# Shaping a minibinder for a CO2-response secreted protease

The target is the CO2-response secreted protease from Lamiales.

Target sequence: MNYPSIAVSGLKANESRTVNRTVTNVGEKDLIYTATVEAPASVQVEVVPKKLQFTNNVTKLSFQVTFKLIATSQENLFGSILWSTDRYKVRSPFVVSNA

Starting binder: DDDDEIDDNVEDPESMKYFYKHMSNPPPSLYDTFDVNEFDFTRKQKIKFMKRFKKGLKSYAKKSKKWRPVYKEFKRDFKKFKKQ

Folding the sequences together gives this model.
């Protein structure tokens, strides 16, 4: 999805926050999407699992994203999770702000 | 019914503007659900954002049959959110 997926607010330095997301496959069946992360160095972002395997019978899958703020910032921190196959790329943008 | 009308008097936060920039054309192969209550928005900003997202989903549903159930589900959820 290229619409916004994730906003995390009130995150303090060295604090971690985990969010849960559910994605629905509206494309081709039997695809495996692999996550990569585009983020500023001031925030660590971990996606679990890194691979989502859709089948004919499994069209919805969930994953967790953990954000850890490494350094404080007065500005919002912008990034994306990129879910990729050989044929498709789907961006899930995110915003992280501190308190 | 003006429920779908965008309120231009509601100011967009920076994060909302960032999210608008990443809207896809054509429709993507994954739908990533979101919880608007995770956003640091006022209620008026949440409604404004969801109205714009609904318009985007309507466009996707016109282009792809696979997006029609997604659009219908979102409309139902948004109607419930507005009644809160």
């Amino acid at each position: 999805m290229n619409y916004p997926s994730i906003a995390v607010s009130g995150l303090k330095a060295n604090e971690s926050r985990t969010v849960n997301r559910t994605v629905t496959n509206v494309g081709e069946k039997d695809l495996i999407y692999t996550a990569t992360v585009e983020a500023p160095a001031s925030v660590q972002v971990e996606v679990v699992p890194k691979k989502l395997q859709f089948t004919n019978n499994v069209t919805k899958l969930s994953f967790q994203v953990t954000f850890k703020l490494i350094a404080t910032s007065q500005e919002n921190l912008f990034g994306s999770i990129l879910w990729s196959t050989d044929r498709y790329k789907v961006r899930s943008p995110f915003v992280v702000s501190n308190a | 019914d003006d429920d779908d009308e965008i309120d231009d008097n509601v100011e967009d936060p920076e994060s909302m503007k960032y999210f608008y920039k990443h809207m896809s054309n054509p429709p993507p192969s994954l739908y990533d659900t979101f919880d608007v209550n995770e956003f640091d928005f006022t209620r008026k900003q949440k409604i404004k954002f969801m109205k714009r997202f609904k318009k985007g989903l309507k466009s996707y549903a016109k282009k792809s049959k696979k997006w029609r159930p997604v659009y219908k589900e979102f409309k139902r959820d948004f109607k419930k959110f507005k009644k809160q």

Every structure and outcome here is a computational prediction, with no experiment to confirm it.

## The binder's strand and first helix

Round 1 brings E14L+L30I+F34A+D40V, after which the binder is predicted to bind far more weakly. In the starting design, L30 sits on the binder's strand, nestled among target N25, Y33, F54, W83 and V90. Binder E14 meets target N76 and F78, while loop residues F34 and D40 only graze the target. The variant cannot be placed reliably, so the damage cannot be traced to any one mutation.

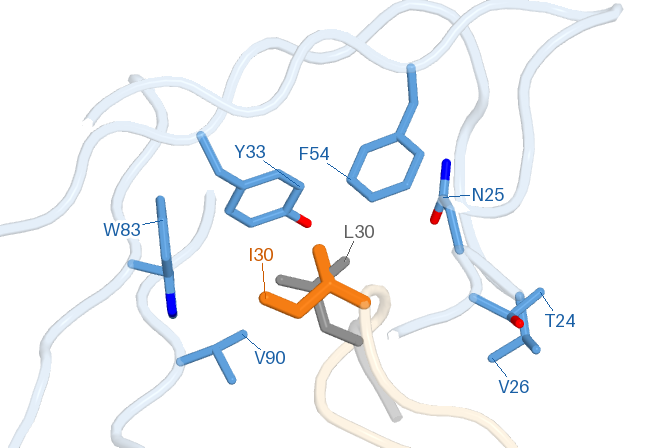
L30I near target Y33, F54 and W83, with the old side chain gray, the new one orange and target residues blue. Dashes in these pictures mark polar contacts in a single prediction; only those that persist from model to model count as bonds in the text.

With H22N in round 2, binding is likely to be comparable. The shorter asparagine on the first helix keeps target P93 but lets go of R91, and the binder's M23 and E38 lose their contacts with target Y3 and R21. These appear dispensable here, and the starting design stays.

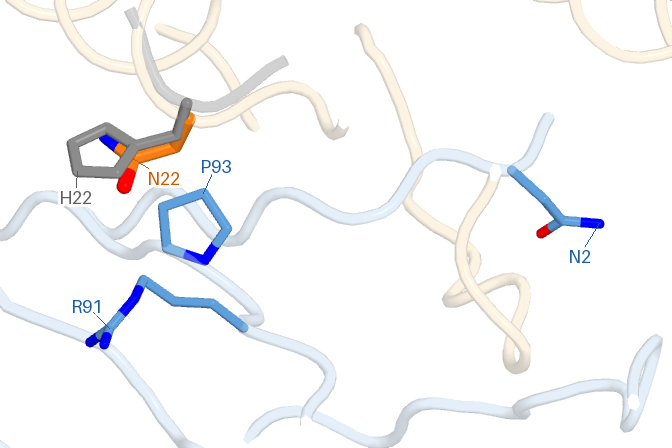
H22N beside target R91 and P93.

Swapped in for round 3, L30W+F49M severely impairs predicted binding, leaving no trustworthy pose. Binder F49, on the second helix, has no steady target contact to lose. Tryptophan may be too bulky for the leucine's pocket, though the pair does not isolate that effect.

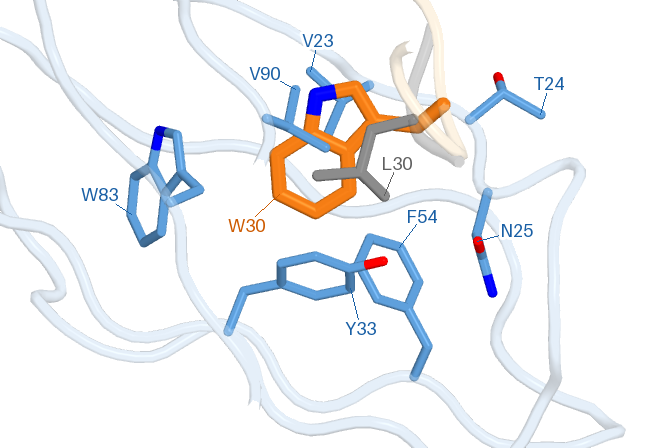
L30W among target Y33, F54, W83 and V90.

If E14H+F19H+L30E+D40E is introduced, as in round 4, binding is expected to weaken sharply. Binder F19 normally rests against target P93, F94 and V95. Making it more polar while putting a charge at L30 plausibly spoils both hydrophobic patches, but the new contacts are too uncertain to read.

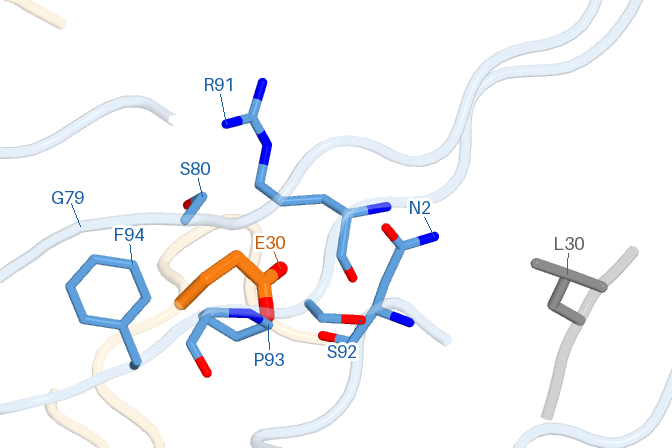
L30E, with the variant laid onto the earlier design's pose, near target R91, S92, P93 and F94.

## In and around the strand

Round 5, S29Y, is a predicted step back. This binder loop position keeps its backbone hydrogen bonds to target V26 and G27, but trades serine's hydrogen bond to target Y33 for contact with Y88 and V90. The large ring may fit awkwardly at the entrance to the strand.

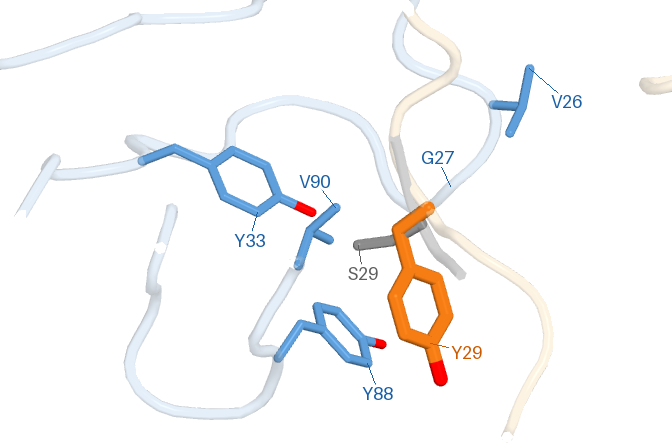
S29Y with target V26, G27, Y33, Y88 and V90.

Following E14K+H22Q+T33W+F49W in round 6, the modelled binder binds much more weakly and finds no dependable position. Binder T33 ordinarily hydrogen-bonds to the backbone of target T22, just past the strand. Tryptophan might disturb that pairing, but the charge reversal at binder position 14 or the other mutations could equally be responsible.

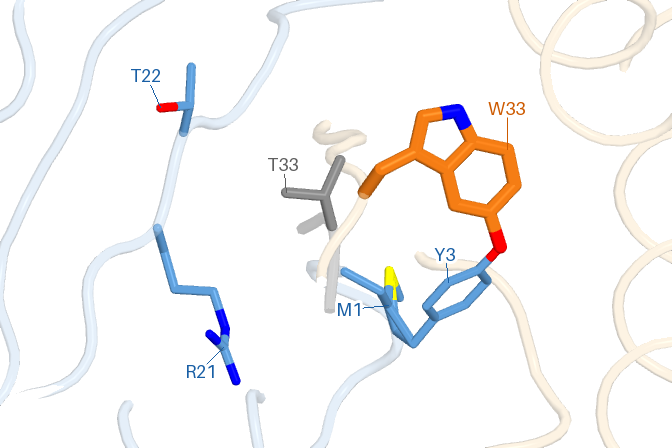
T33W near target R21 and T22.

If F34W+K66R+W67Y+E73I is made, in round 7, binding is likely to be similar. Binder W34 gains contact with target Y3 and P4, while binder Y18 slips off V95. On the third helix, the conservative replacements R66 and Y67 still lean on target V26, and I73 gives up a faint touch on target K60. None is kept.

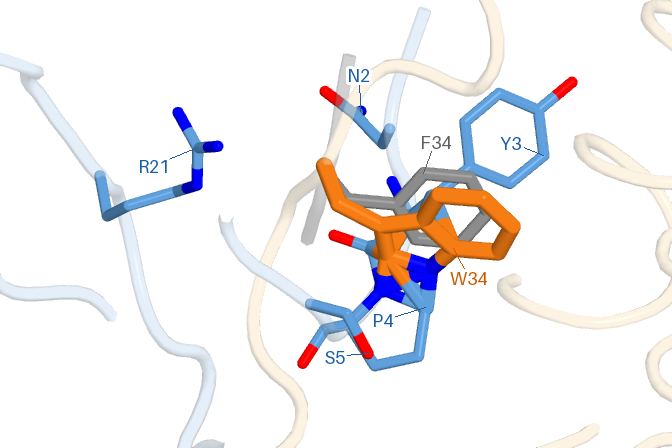
F34W beside target Y3, P4 and S5.

In round 8, D32I boosts predicted binding. The aspartate on the binder's strand touched target V23 and hydrogen-bonded to S92. Isoleucine gives up that bond and fits against target P4, R21, V23 and F63, while its binder neighbors at 30, 31 and 33 gain packing along the target strand, although L30 loses target W83.

The likely lesson is that this largely nonpolar spot prefers a hydrophobic, strand-friendly side chain to a charge that must shed water. The D32I variant becomes the best design so far.

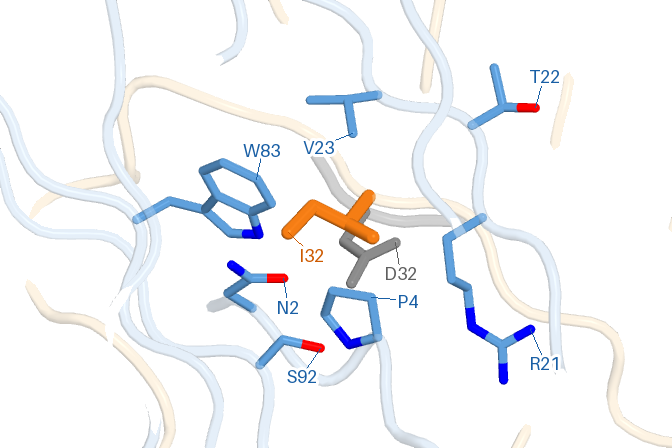
D32I among target P4, R21, V23 and S92.

## The helix face and the strand pocket

With E14K+L30K added in round 9, binding is expected to fall steeply, and no reliable complex emerges. Lysine would bring a charge to where binder L30 meets target V23, Y33, F54 and V90. Every variant replacing L30 has fared this way, which suggests an anchor, although each carries other mutations too.

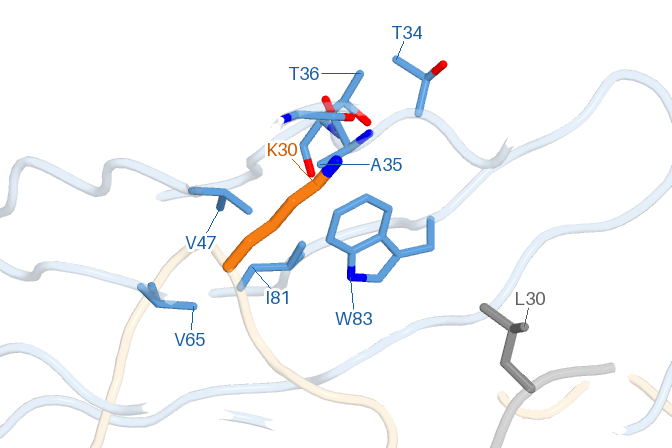
L30K, with the variant laid onto the earlier design's pose, near target V47, V65, I81 and W83.

Round 10, F19Y, brings no real predicted change from the best design so far. The ring still lies against target S5, P93, F94 and V95, and its new hydroxyl bonds to the backbone of target I6. That bond may only repay the cost of taking the hydroxyl out of water. Phenylalanine stays.

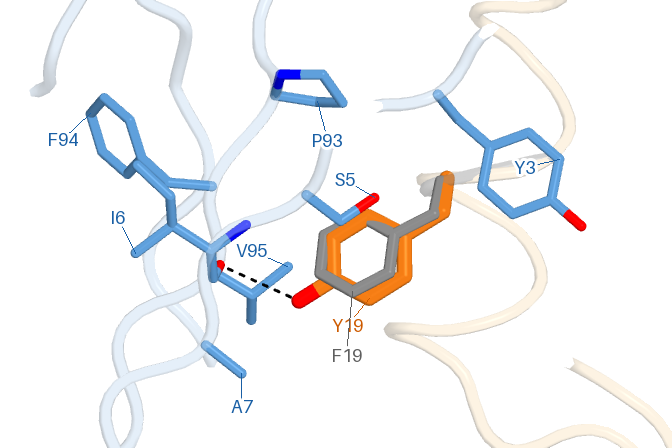
F19Y with target I6, P93, F94 and V95.

After F19Y+S29P+I32L+F49I in round 11, the binder is computed to bind more weakly. Binder L32 keeps target V23 and F63 but loses P4 and R21. Binder P29 preserves its backbone bonds, Y19 again reaches target I6, and I49 stays clear of the target. Elsewhere, binder E14 and F39 lose contacts, while S24 gains a bond to target M1. A poorer fit for leucine is one possible cause, and the set is dropped.

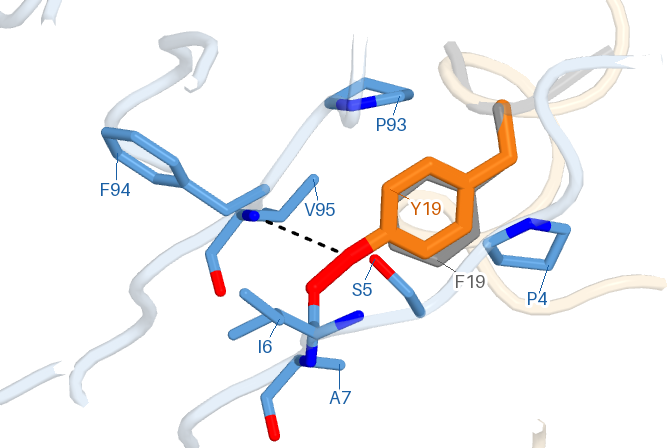
F19Y near target P4, I6, P93 and F94.

## The loops and the target's N-terminus

With T33D+F53I in round 12, binding is likely to be better. Binder D33 holds the same contacts with target R21 and T22 that threonine did. On the second helix, the smaller I53 touches target Y3 and P4, where phenylalanine touched M1 and Y3. These modest shifts do not explain the gain, but both mutations carry forward.

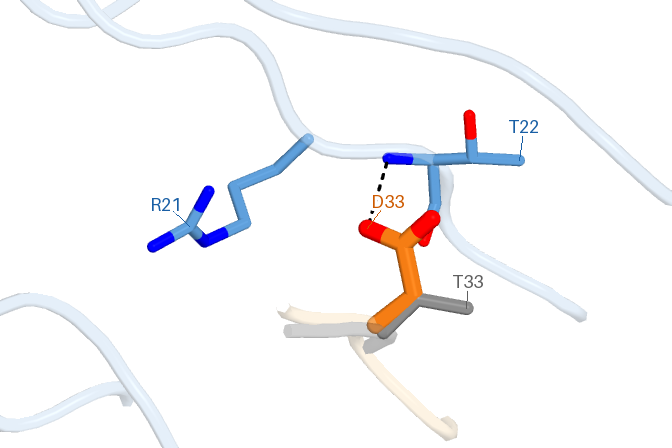
T33D beside target R21 and T22.

Swapped into that design in round 13, Y18W+M23E+P28Q+I32Y greatly impairs modelled binding. Binder W18 keeps target F78 but loses P93 and V95. In the binder's loop, the charged E23 loses target M1, and Q28 only brushes the N2 and V90 that proline rested on. Binder Y32 reaches further than isoleucine, to target W83, V90 and S92, yet extra contacts need not mean a better fit. The blame may be shared.

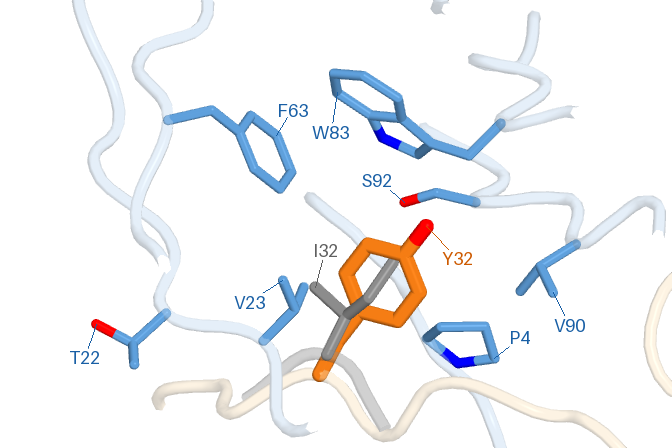
I32Y among target V23, F63, W83, V90 and S92.

If S24I+P26E+S29P+D40V is introduced, in round 14, binding is predicted to improve. Binder I24 and V40 settle against target M1 and S9, which their polar predecessors hardly reached, while position 26 remains out of contact. Binder P29 keeps the backbone bonds to target V26 and G27 and adds contact with V90.

Like tyrosine in round 5, proline loses the bond to target Y33, so that bond seems optional, and its compact ring may fit more easily. No mutation can take sole credit, and all four are kept.

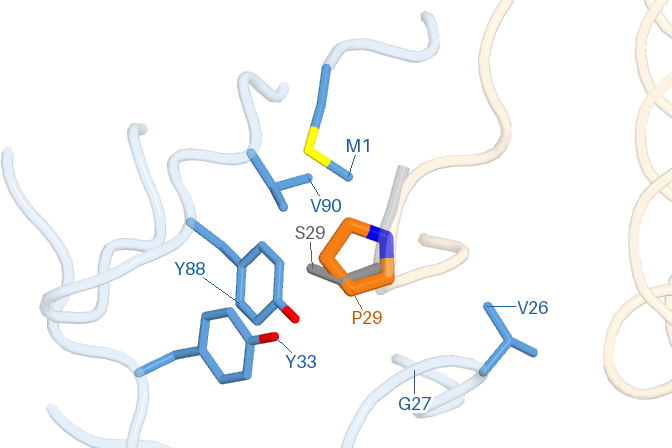
S29P with target V26, G27, Y88 and V90.

## The first helix at target F78

Round 15, E14I, is predicted to be about level with the best design so far. Isoleucine loses the glutamate's hydrogen bond to target N76 and only skims F78, suggesting that this end of the helix contributes little. The binder keeps E14.

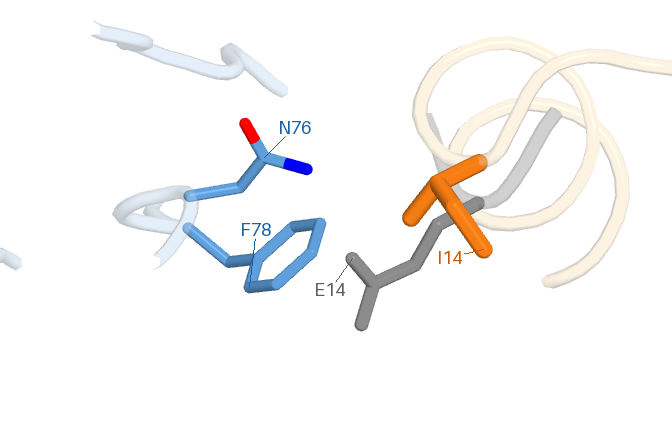
E14I beside target N76 and F78.

Following Y18I+E38K in round 16, predicted binding is far weaker. Binder Y18 spans target F78, P93 and V95 and hydrogen-bonds to the backbone of G79, whereas isoleucine reaches only F78. Binder K38 loses the salt bridge to target R21, and binder E14 also disengages. Since that bridge vanishes harmlessly in round 2, losing the tyrosine is the likelier cause, though a positive charge near the arginine could add to it.

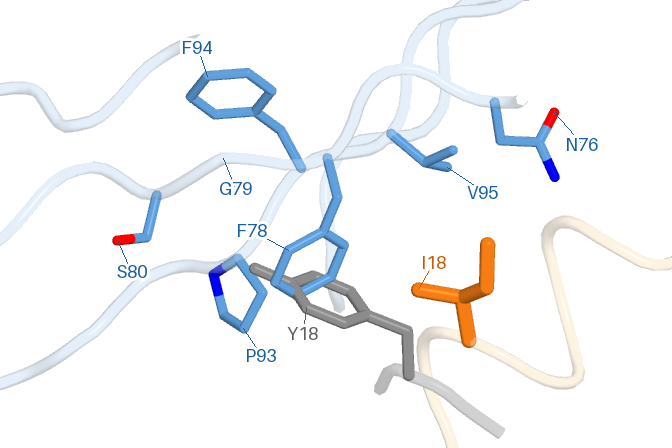
Y18I with target F78, G79, P93 and V95.

## The whole interface

The best design overall comes from round 14. It carries S24I+P26E+S29P+D32I+T33D+D40V+F53I, has a confidently modelled interface, and is predicted to bind far better than the start.

Final binder: DDDDEIDDNVEDPESMKYFYKHMINEPPPLYIDFDVNEFVFTRKQKIKFMKRIKKGLKSYAKKSKKWRPVYKEFKRDFKKFKKQ

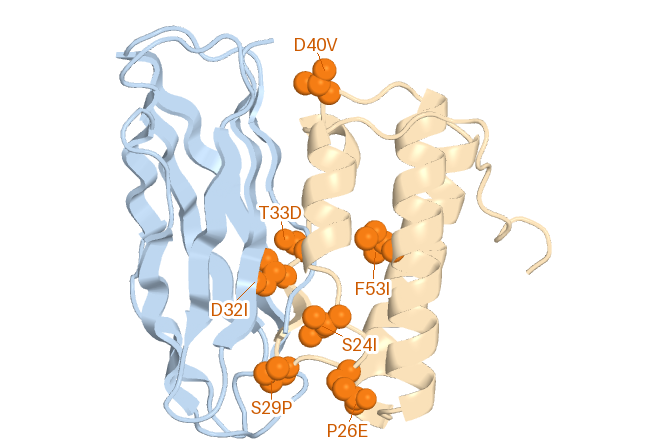
The final complex, with the target pale blue, the binder pale orange and side chains that differ from the start as orange spheres.

The predictions favor a binder whose residues 29 to 33 pair, backbone to backbone, with the target stretch from T22 to G27. They favor leucine at binder position 30 and isoleucine at 32, the only gain traced to a single mutation. On the binder's first helix they favor aromatic rings over target P93 and V95: tyrosine at 18, and phenylalanine or tyrosine at 19.

Around that core, hydrophobic residues at binder positions 24, 40 and 53, proline at 29 and aspartate at 33 are supported only in combination, while 14 and 22 tolerate some change. The predictions argue against tyrosine at binder position 29 and, less directly, against charge or a different shape at 30 and any replacement of Y18.